# Side-chain swaps in a minibinder against a DUF423 protein

The target was the DUF423 domain-containing protein from Nibricoccus aquaticus.

Target sequence: MGRMKAAAGILGLTGLALGAFGAHALKSRLSAAGTLTNWETAVHYHLIHAVALLALAAINTLPASRSARWHDRAALSWIIGACCFSGSLYLMALGGPRWLWPVTPLGGLFLLAGWGCLLVREQSSDSADKKI

Starting binder sequence: SEEDEAELAALDEIEAEARTQLAMVEDFKASLDDDDDEEYFMSKIWIRLFKYALSLIDDLKEEIKKRMQ

Predicted complex (target, then binder):
Amino acid sequence: MGRMKAAAGILGLTGLALGAFGAHALKSRLSAAGTLTNWETAVHYHLIHAVALLALAAINTLPASRSARWHDRAALSWIIGACCFSGSLYLMALGGPRWLWPVTPLGGLFLLAGWGCLLVREQSSDSADKKI
Amino acid sequence: SEEDEAELAALDEIEAEARTQLAMVEDFKASLDDDDDEEYFMSKIWIRLFKYALSLIDDLKEEIKKRMQ
């Protein structure tokens, strides 16, 4: 529980900081490199998934949260995905090494898999006694 | 149900794309020579992570298939 909230806080803080850098300190460098749009995309996905992770942490406080392991898998996939997707875009926007090219689609896959984990439908708690 | 079938179809599409990307990374790794040590090491990490993500997709598909029984 606290781990998801802490991770969301870290992603939110770092996403806002990197957004501010792209709008201010790094703007001329990114514009000259032609990568400002890539940086802005990275910030967008970074912050969307910070918010998604915070929302998932709140959902996990509900008493009938029987998909807790799938929520943990979603959170982990989103954290890995945002780091890979946005992290690779940040680095490539600044002239990072060419071996980063597979990291962006890998990140996208983890983001998608994380949202997929939410497709696992919860059964109501009143029907859960059948096996026990 | 039609919703469960649609979810499985969407996961199949995601899996197919992931396997395409995995094959591209494996081909990239096979194309590297001795001068590309960093690329070789990093591509091994990427391959393991793609395989982990595919395993997660398989688990999702199995959970949905259980609900269809």
């Amino acid at each position: 529980m606290g781990r998801m909230k802490a991770a969301a806080g870290i992603l939110g803080l770092t996403g806002l900081a990197l957004g501010a850098f792209g709008a201010h300190a790094l703007k001329s460098r990114l514009s000259a490199a032609g990568t400002l749009t890539n940086w802005e995309t990275a910030v967008h996905y970074h912050l969307i998934h910070a918010v998604a992770l915070l929302a998932l942490a709140a959902i996990n406080t509900l008493p009938a949260s029987r998909s807790a392991r799938w929520h943990d898998r979603a959170a982990l996939s989103w954290i890995i995905g945002a780091c890979c997707f946005s992290g690779s875009l940040y680095l490539m926007a600044l002239g990072g090494p060419r071996w980063l090219w597979p990291v962006t689609p890998l990140g996208g896959l983890f983001l998608l898999a994380g949202w997929g984990c939410l497709l696992v439908r919860e059964q109501s708690s009143d029907s859960a006694d059948k096996k026990i | 149900s039609e919703e469960d079938e649609a979810e499985l179809a969407a996961l199949d599409e995601i899996e197919a794309e992931a396997r395409t990307q995995l094959a591209m990374v494996e081909d990239f790794k096979a194309s590297l020579d001795d001068d590309d040590d960093e690329e070789y090491f990093m591509s091994k990490i990427w391959i393991r992570l793609f395989k982990y993500a595919l395993s997660l997709i398989d688990d999702l598909k199995e959970e949905i298939k259980k609900r269809m029984q």

All structures, and the effect of every swap on binding, were predicted by computation and not measured.

Trial 1. Swapping F to L at position 50 gave much lower predicted affinity than the starting design. Binder F50 had rested against target L106 and L109, and with leucine the binder could not be placed reliably. The smaller side chain probably failed to fill the space between these leucines.

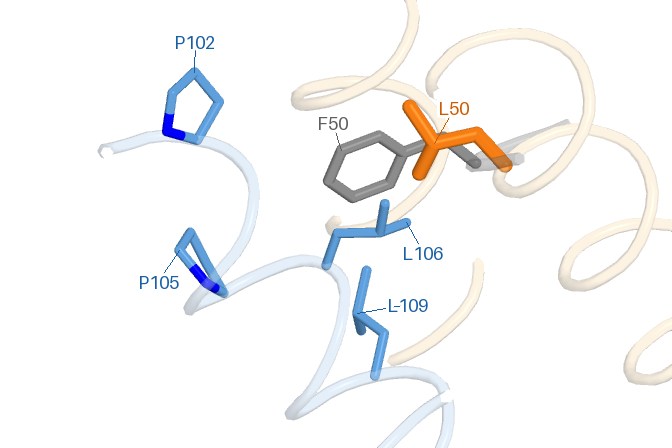
F to L at position 50 beside target L106 and L109, with the old side chain gray, the new one orange and target residues blue. Dashes in these pictures mark polar contacts in a single prediction; some don't hold up in repeat predictions, and the text doesn't count them.

Trial 2. With L to I at position 49, the complex was predicted to be far looser than with the starting design. Binder L49 had touched target L106 and F110, but the variant had no dependable binding arrangement. Isoleucine branches next to the backbone, which may have suited the helix or this patch poorly.

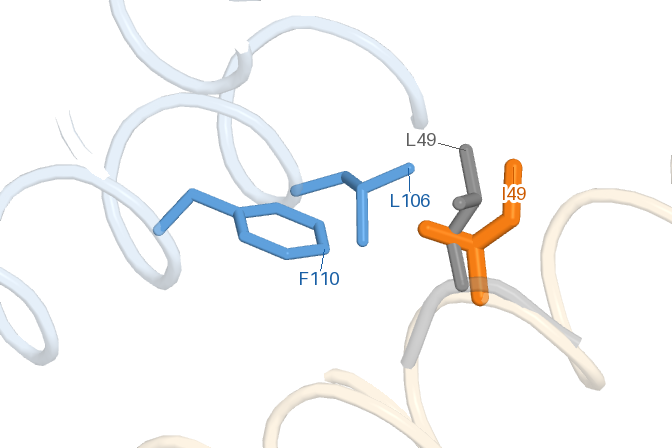
L to I at position 49, with target L106 and F110.

Trial 3. For L to M at position 49, the computed result was a large gain in binding, and this variant became the working design. Methionine met the same target residues, L106 and F110, so the contacts alone did not explain the gain. Its flexible, unbranched chain may have fitted them more comfortably.

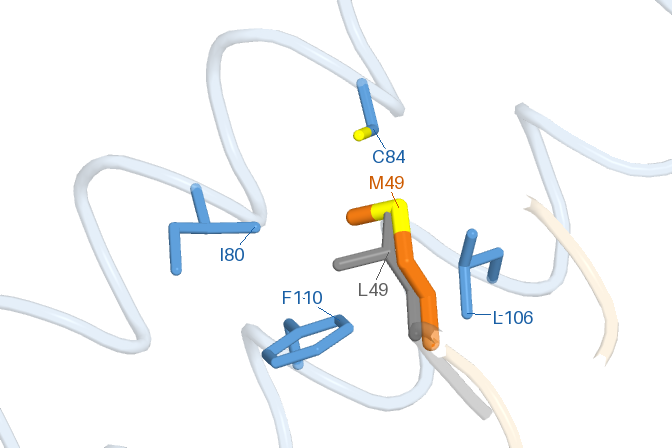
L to M at position 49, with target I80, C84, L106 and F110.

Trial 4. Together, E to L at position 38 and E to A at position 63 were a large predicted loss for binding. Binder L38 still touched target W99 but lacked glutamate's hydrogen bond to it, while A63 kept target V120 and gave up W70. Binder W46 also lost its hydrogen bond to the target W99 backbone. Either swap could have been responsible.

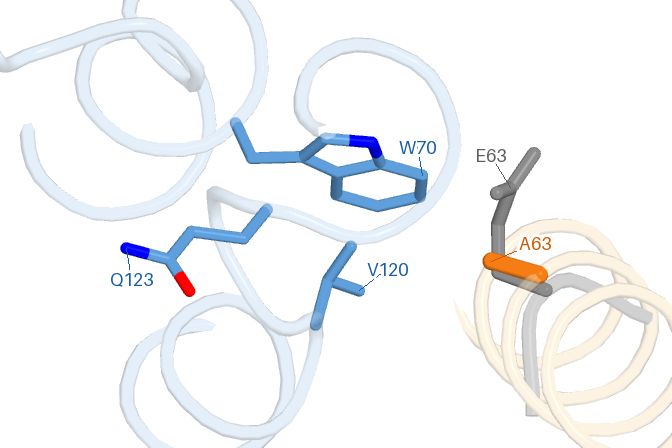
E to A at position 63, with target W70, V120 and Q123.

Trial 5. Placed in the working design, M to L at position 24, E to K at position 39 and R to V at position 67 appeared unfavorable to predicted binding. Binder L24 stayed on target W101, and K39 on target W99, but the charge reversal removed a salt bridge to target R98. Binder V67 lacked arginine's hydrogen bond to the target L119 backbone. These polar losses may have mattered, though no swap was isolated.

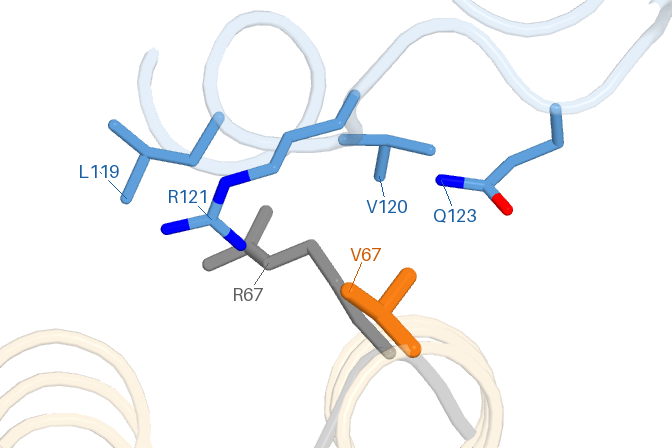
R to V at position 67, with target L119, R121 and Q123.

Trial 6. The variant with E to I at position 7 and L to F at position 56 had predicted affinity similar to the working design and was not kept. Binder I7 remained against target L119. Binder F56 added target R73 and S77 to leucine's partners, A113 and C117, but binder D59 lost its salt bridge to target R73. Gains and losses may have cancelled.

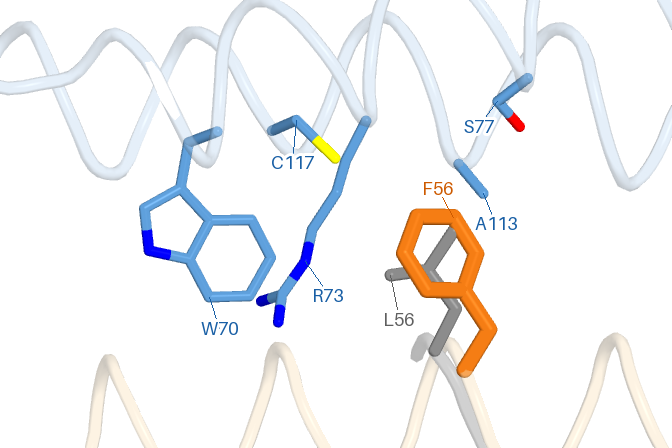
L to F at position 56, with target R73, S77, A113 and C117.

Trial 7. With L to R at position 60, the complex was predicted to be far looser. Binder L60 had nestled against target W70, G116 and C117, and the variant found no convincing placement. This largely nonpolar site probably could not accommodate a buried charge.

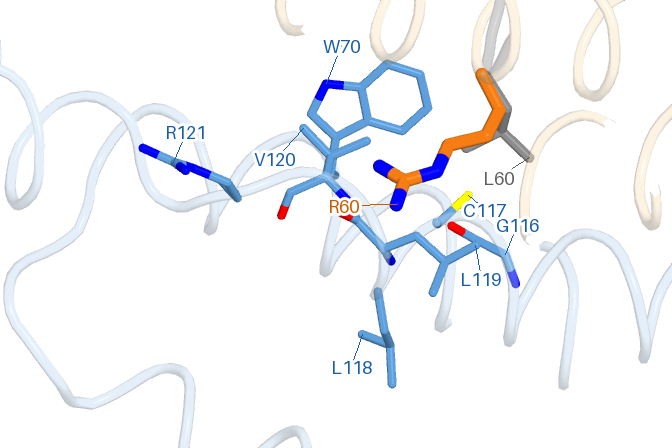
L to R at position 60, laid onto the earlier design's pose near target W70, G116 and C117.

Trial 8. For A to R at position 18, the computed result was a large loss of binding. Binder A18 had lain against target L109, whereas the arginine variant could not be positioned with confidence. There was probably too little room there for a long, charged side chain.

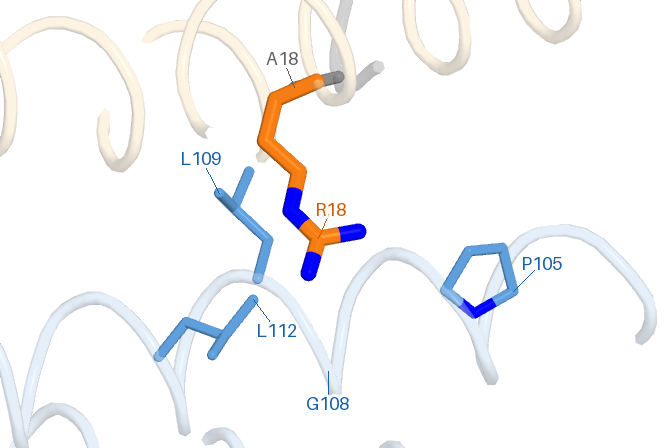
A to R at position 18, with target P105, G108, L109 and L112.

Trial 9. Swapping F to Y at position 50 was a predicted gain for binding and was carried forward. The ring kept its contacts with target L106 and L109, and the residue now hydrogen-bonded to the backbone of target P102 and L106. The added hydroxyl probably anchored a ring that already fitted.

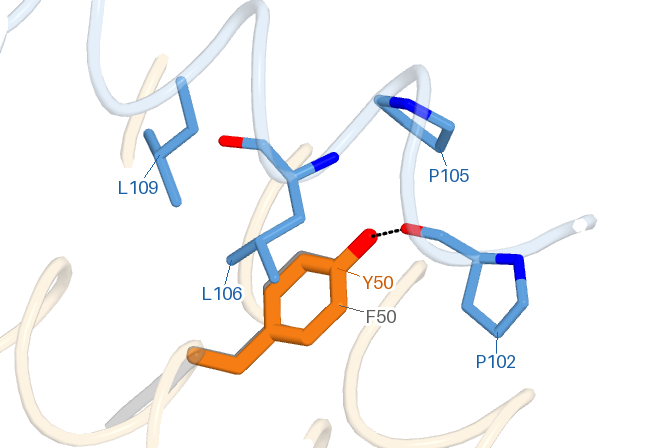
F to Y at position 50, with target P102, L106 and L109.

Trial 10. In the working design, E to D at position 39 appeared inconsequential for predicted binding and was set aside. Binder E39 had leaned on target W99, which the shorter aspartate only grazed. That contact seemed to contribute little.

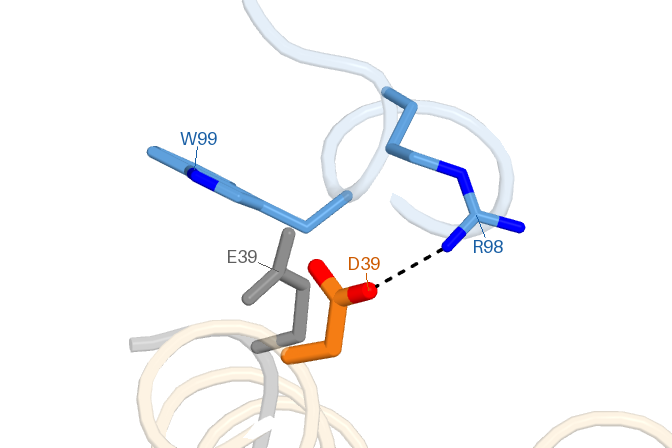
E to D at position 39, with target R98 and W99.

Trial 11. Combining Y to L at position 50 with L to F at position 60 gave much lower predicted affinity, and no reliable complex emerged. Leucine could not supply tyrosine's hydrogen bonds to target P102 and L106, and it had already fared badly in trial 1. Whether phenylalanine suited the site at target W70, G116 and C117 therefore remained unknown.

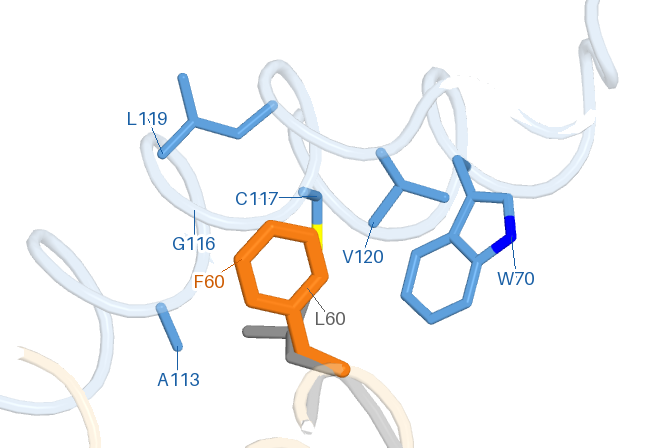
L to F at position 60, laid onto the earlier design's pose near target W70, G116 and C117.

Trial 12. With E to Y at position 38, the complex was expected to be far looser. Tyrosine still touched target W99, but glutamate's hydrogen bond to it vanished, as did the bond from binder W46 to its backbone. The same bonds had disappeared in trial 4, suggesting that E38 helped hold this tryptophan in a way that packing could not replace.

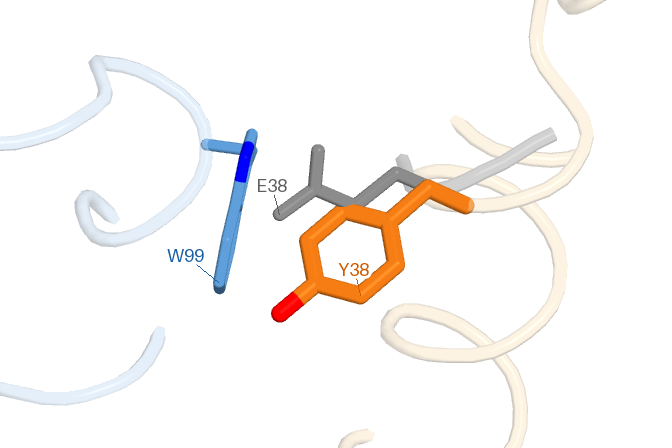
E to Y at position 38, with target W99.

Trial 13. For F to Y at position 28, computed binding was on a par with the working design, which stayed unchanged. Either ring lay against target W101, and the hydroxyl found no hydrogen-bond partner on the target. Binder M49 and L56 shed some packing without evident cost.

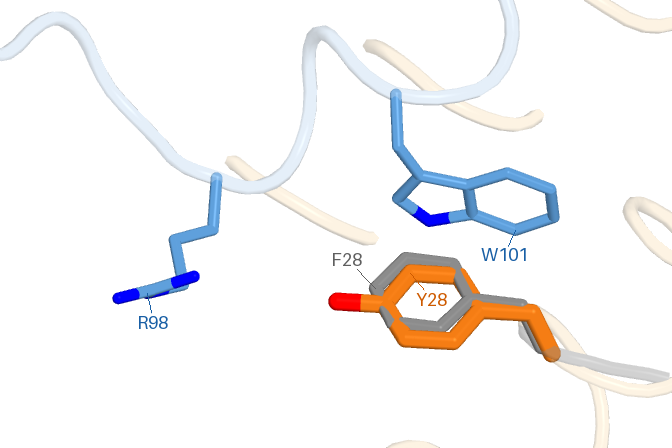
F to Y at position 28, with target R98 and W101.

Trial 14. Together, F to W at position 28 and E to D at position 39 were a predicted gain for binding, and both entered the working design. Binder W28 reached target W99 as well as W101, while D39 again only brushed target W99. Because the aspartate swap alone had been neutral in trial 10, the broader ring at position 28 probably supplied the gain.

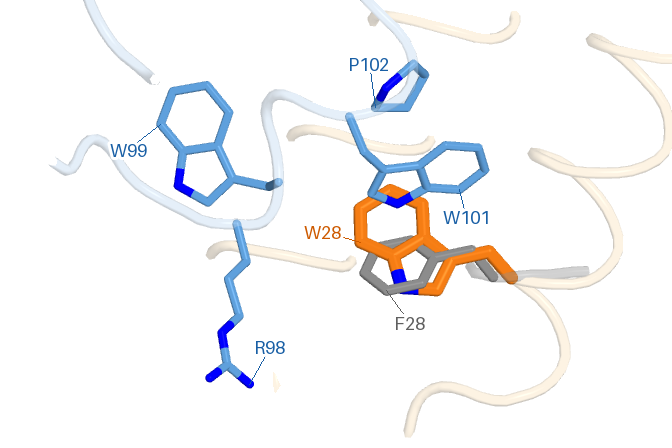
F to W at position 28, with target W99, W101 and P102.

Trial 15. On its own, L to F at position 56 seemed to make no difference to predicted binding and was not adopted. The ring again added target R73 and S77 to A113 and C117. The extra packing may have been offset, since binder D59 lost its salt bridge to target R73, and binder A53 and I57 parted from target L109.

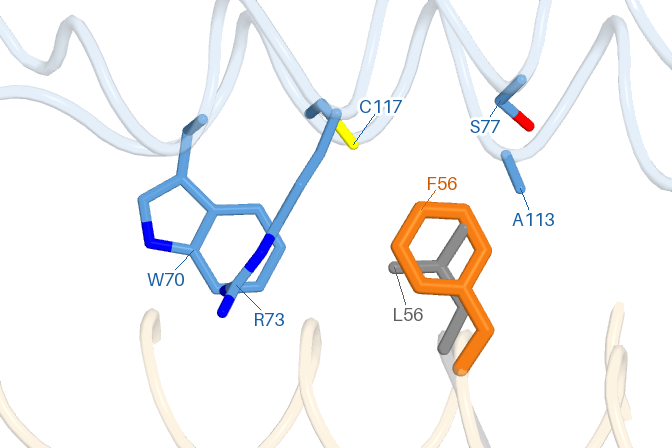
L to F at position 56, with target R73, S77, A113 and C117.

Trial 16. Swapping V to Y at position 25 gave much lower predicted affinity. Binder V25 had fitted against target W101 and P102, and the variant had no trustworthy placement. Tyrosine was probably too bulky for this close approach.

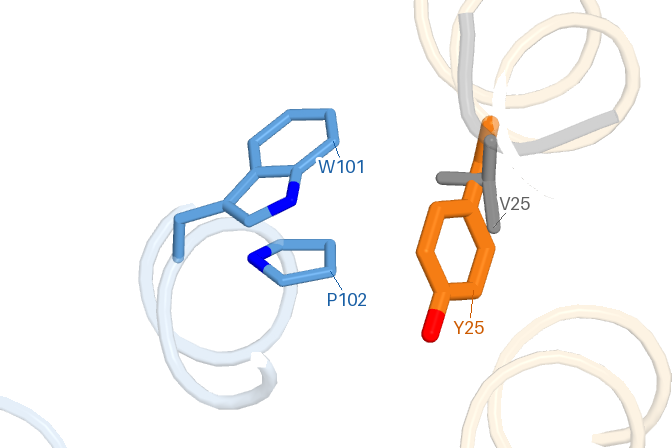
V to Y at position 25, with target W101 and P102.

Trial 17. With A to L at position 53, L to F at position 56 and L to M at position 60, the complex was predicted to be tighter, and all three swaps were kept. Binder L53 brought a larger nonpolar side chain to alanine's partners, target L109 and F110, and F56 again reached target R73 and S77. Binder M60 retained target W70, G116 and C117 and added A113 and V120. Since F56 alone had been neutral, the gain probably required at least one of the other swaps, but their effects could not be separated.

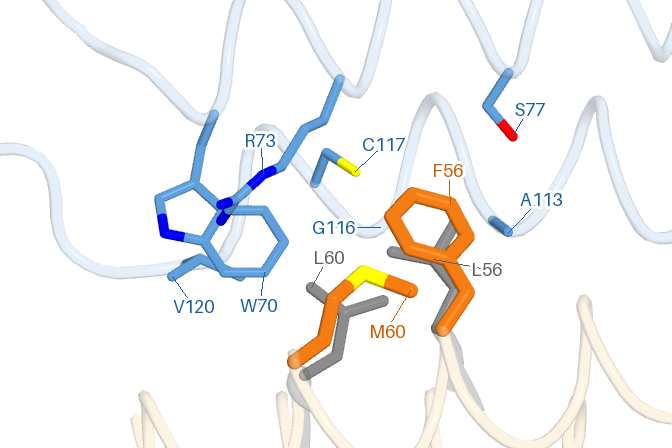
L to M at position 60 and L to F at position 56, with target W70, R73, S77, A113, C117 and V120.

Trial 18. For L to V at position 11, computed binding roughly matched the working design, and leucine stayed. Binder L11 had only skimmed target G116, and valine made no lasting contact. The position appeared to be peripheral.

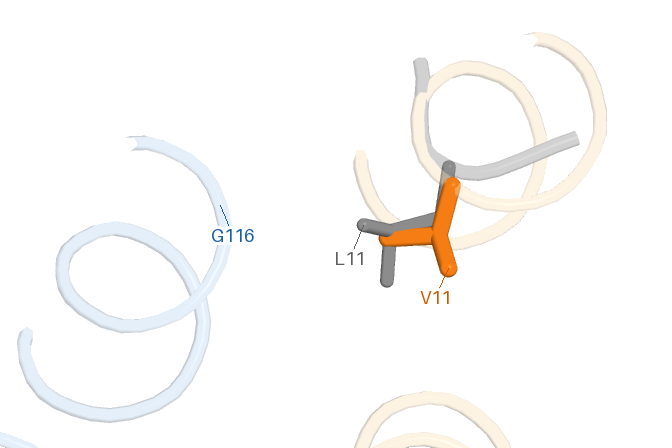
L to V at position 11, with target G116.

Trial 19. Placed in the working design, L to H at position 53 and D to Y at position 59 appeared strongly unfavorable to predicted binding. Binder H53 still met target L109 and F110. Binder Y59 lay against target W70 and R73 and hydrogen-bonded to the latter, where aspartate had scarcely reached W70. Burying polar histidine on a greasy patch may have outweighed these additions, although neither swap was tested alone.

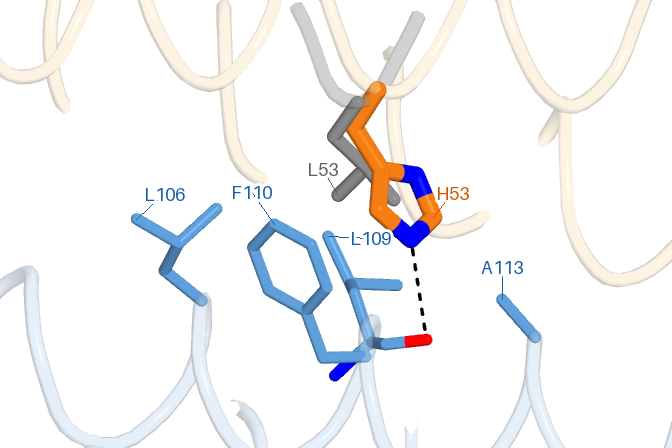
L to H at position 53, with target L106, L109, F110 and A113.

The best design overall came from trial 17 and was predicted to bind far better than the start. Its new residues were W28, D39, M49, Y50, L53, F56 and M60.

Final binder sequence: SEEDEAELAALDEIEAEARTQLAMVEDWKASLDDDDDEDYFMSKIWIRMYKYLLSFIDDMKEEIKKRMQ

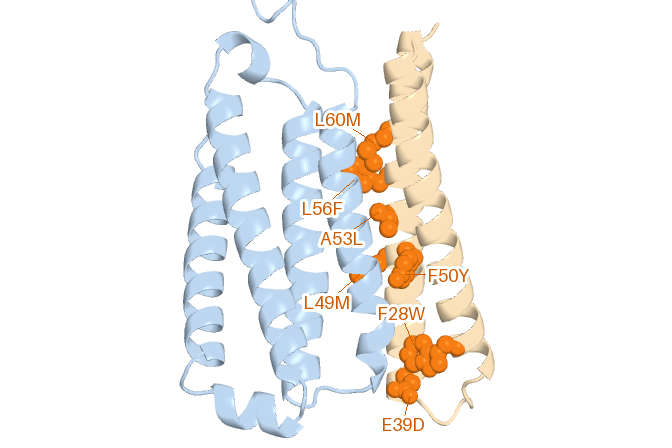
The whole final complex, with the target pale blue, the binder pale orange and side chains that differ from the start as orange spheres.

The predictions favored a mostly nonpolar binding face secured by hydrogen bonds. Around target W99, W101 and P102, they favored a broad tryptophan at binder position 28, a compact valine at 25, and E38 and W46 as hydrogen-bond partners for target W99. Along target L106, L109 and F110, they favored flexible methionine at binder position 49 and an aromatic ring at 50, preferably tyrosine bonded to the target backbone. From there toward target W70, C117 and V120, binder L53, F56 and M60 were favored as a set.

The predictions argued against large side chains at binder positions 18 and 25, isoleucine at 49, leucine at 50, arginine at 60 and giving up the hydrogen bond at 38. Less certainly, they also argued against a polar residue at 53.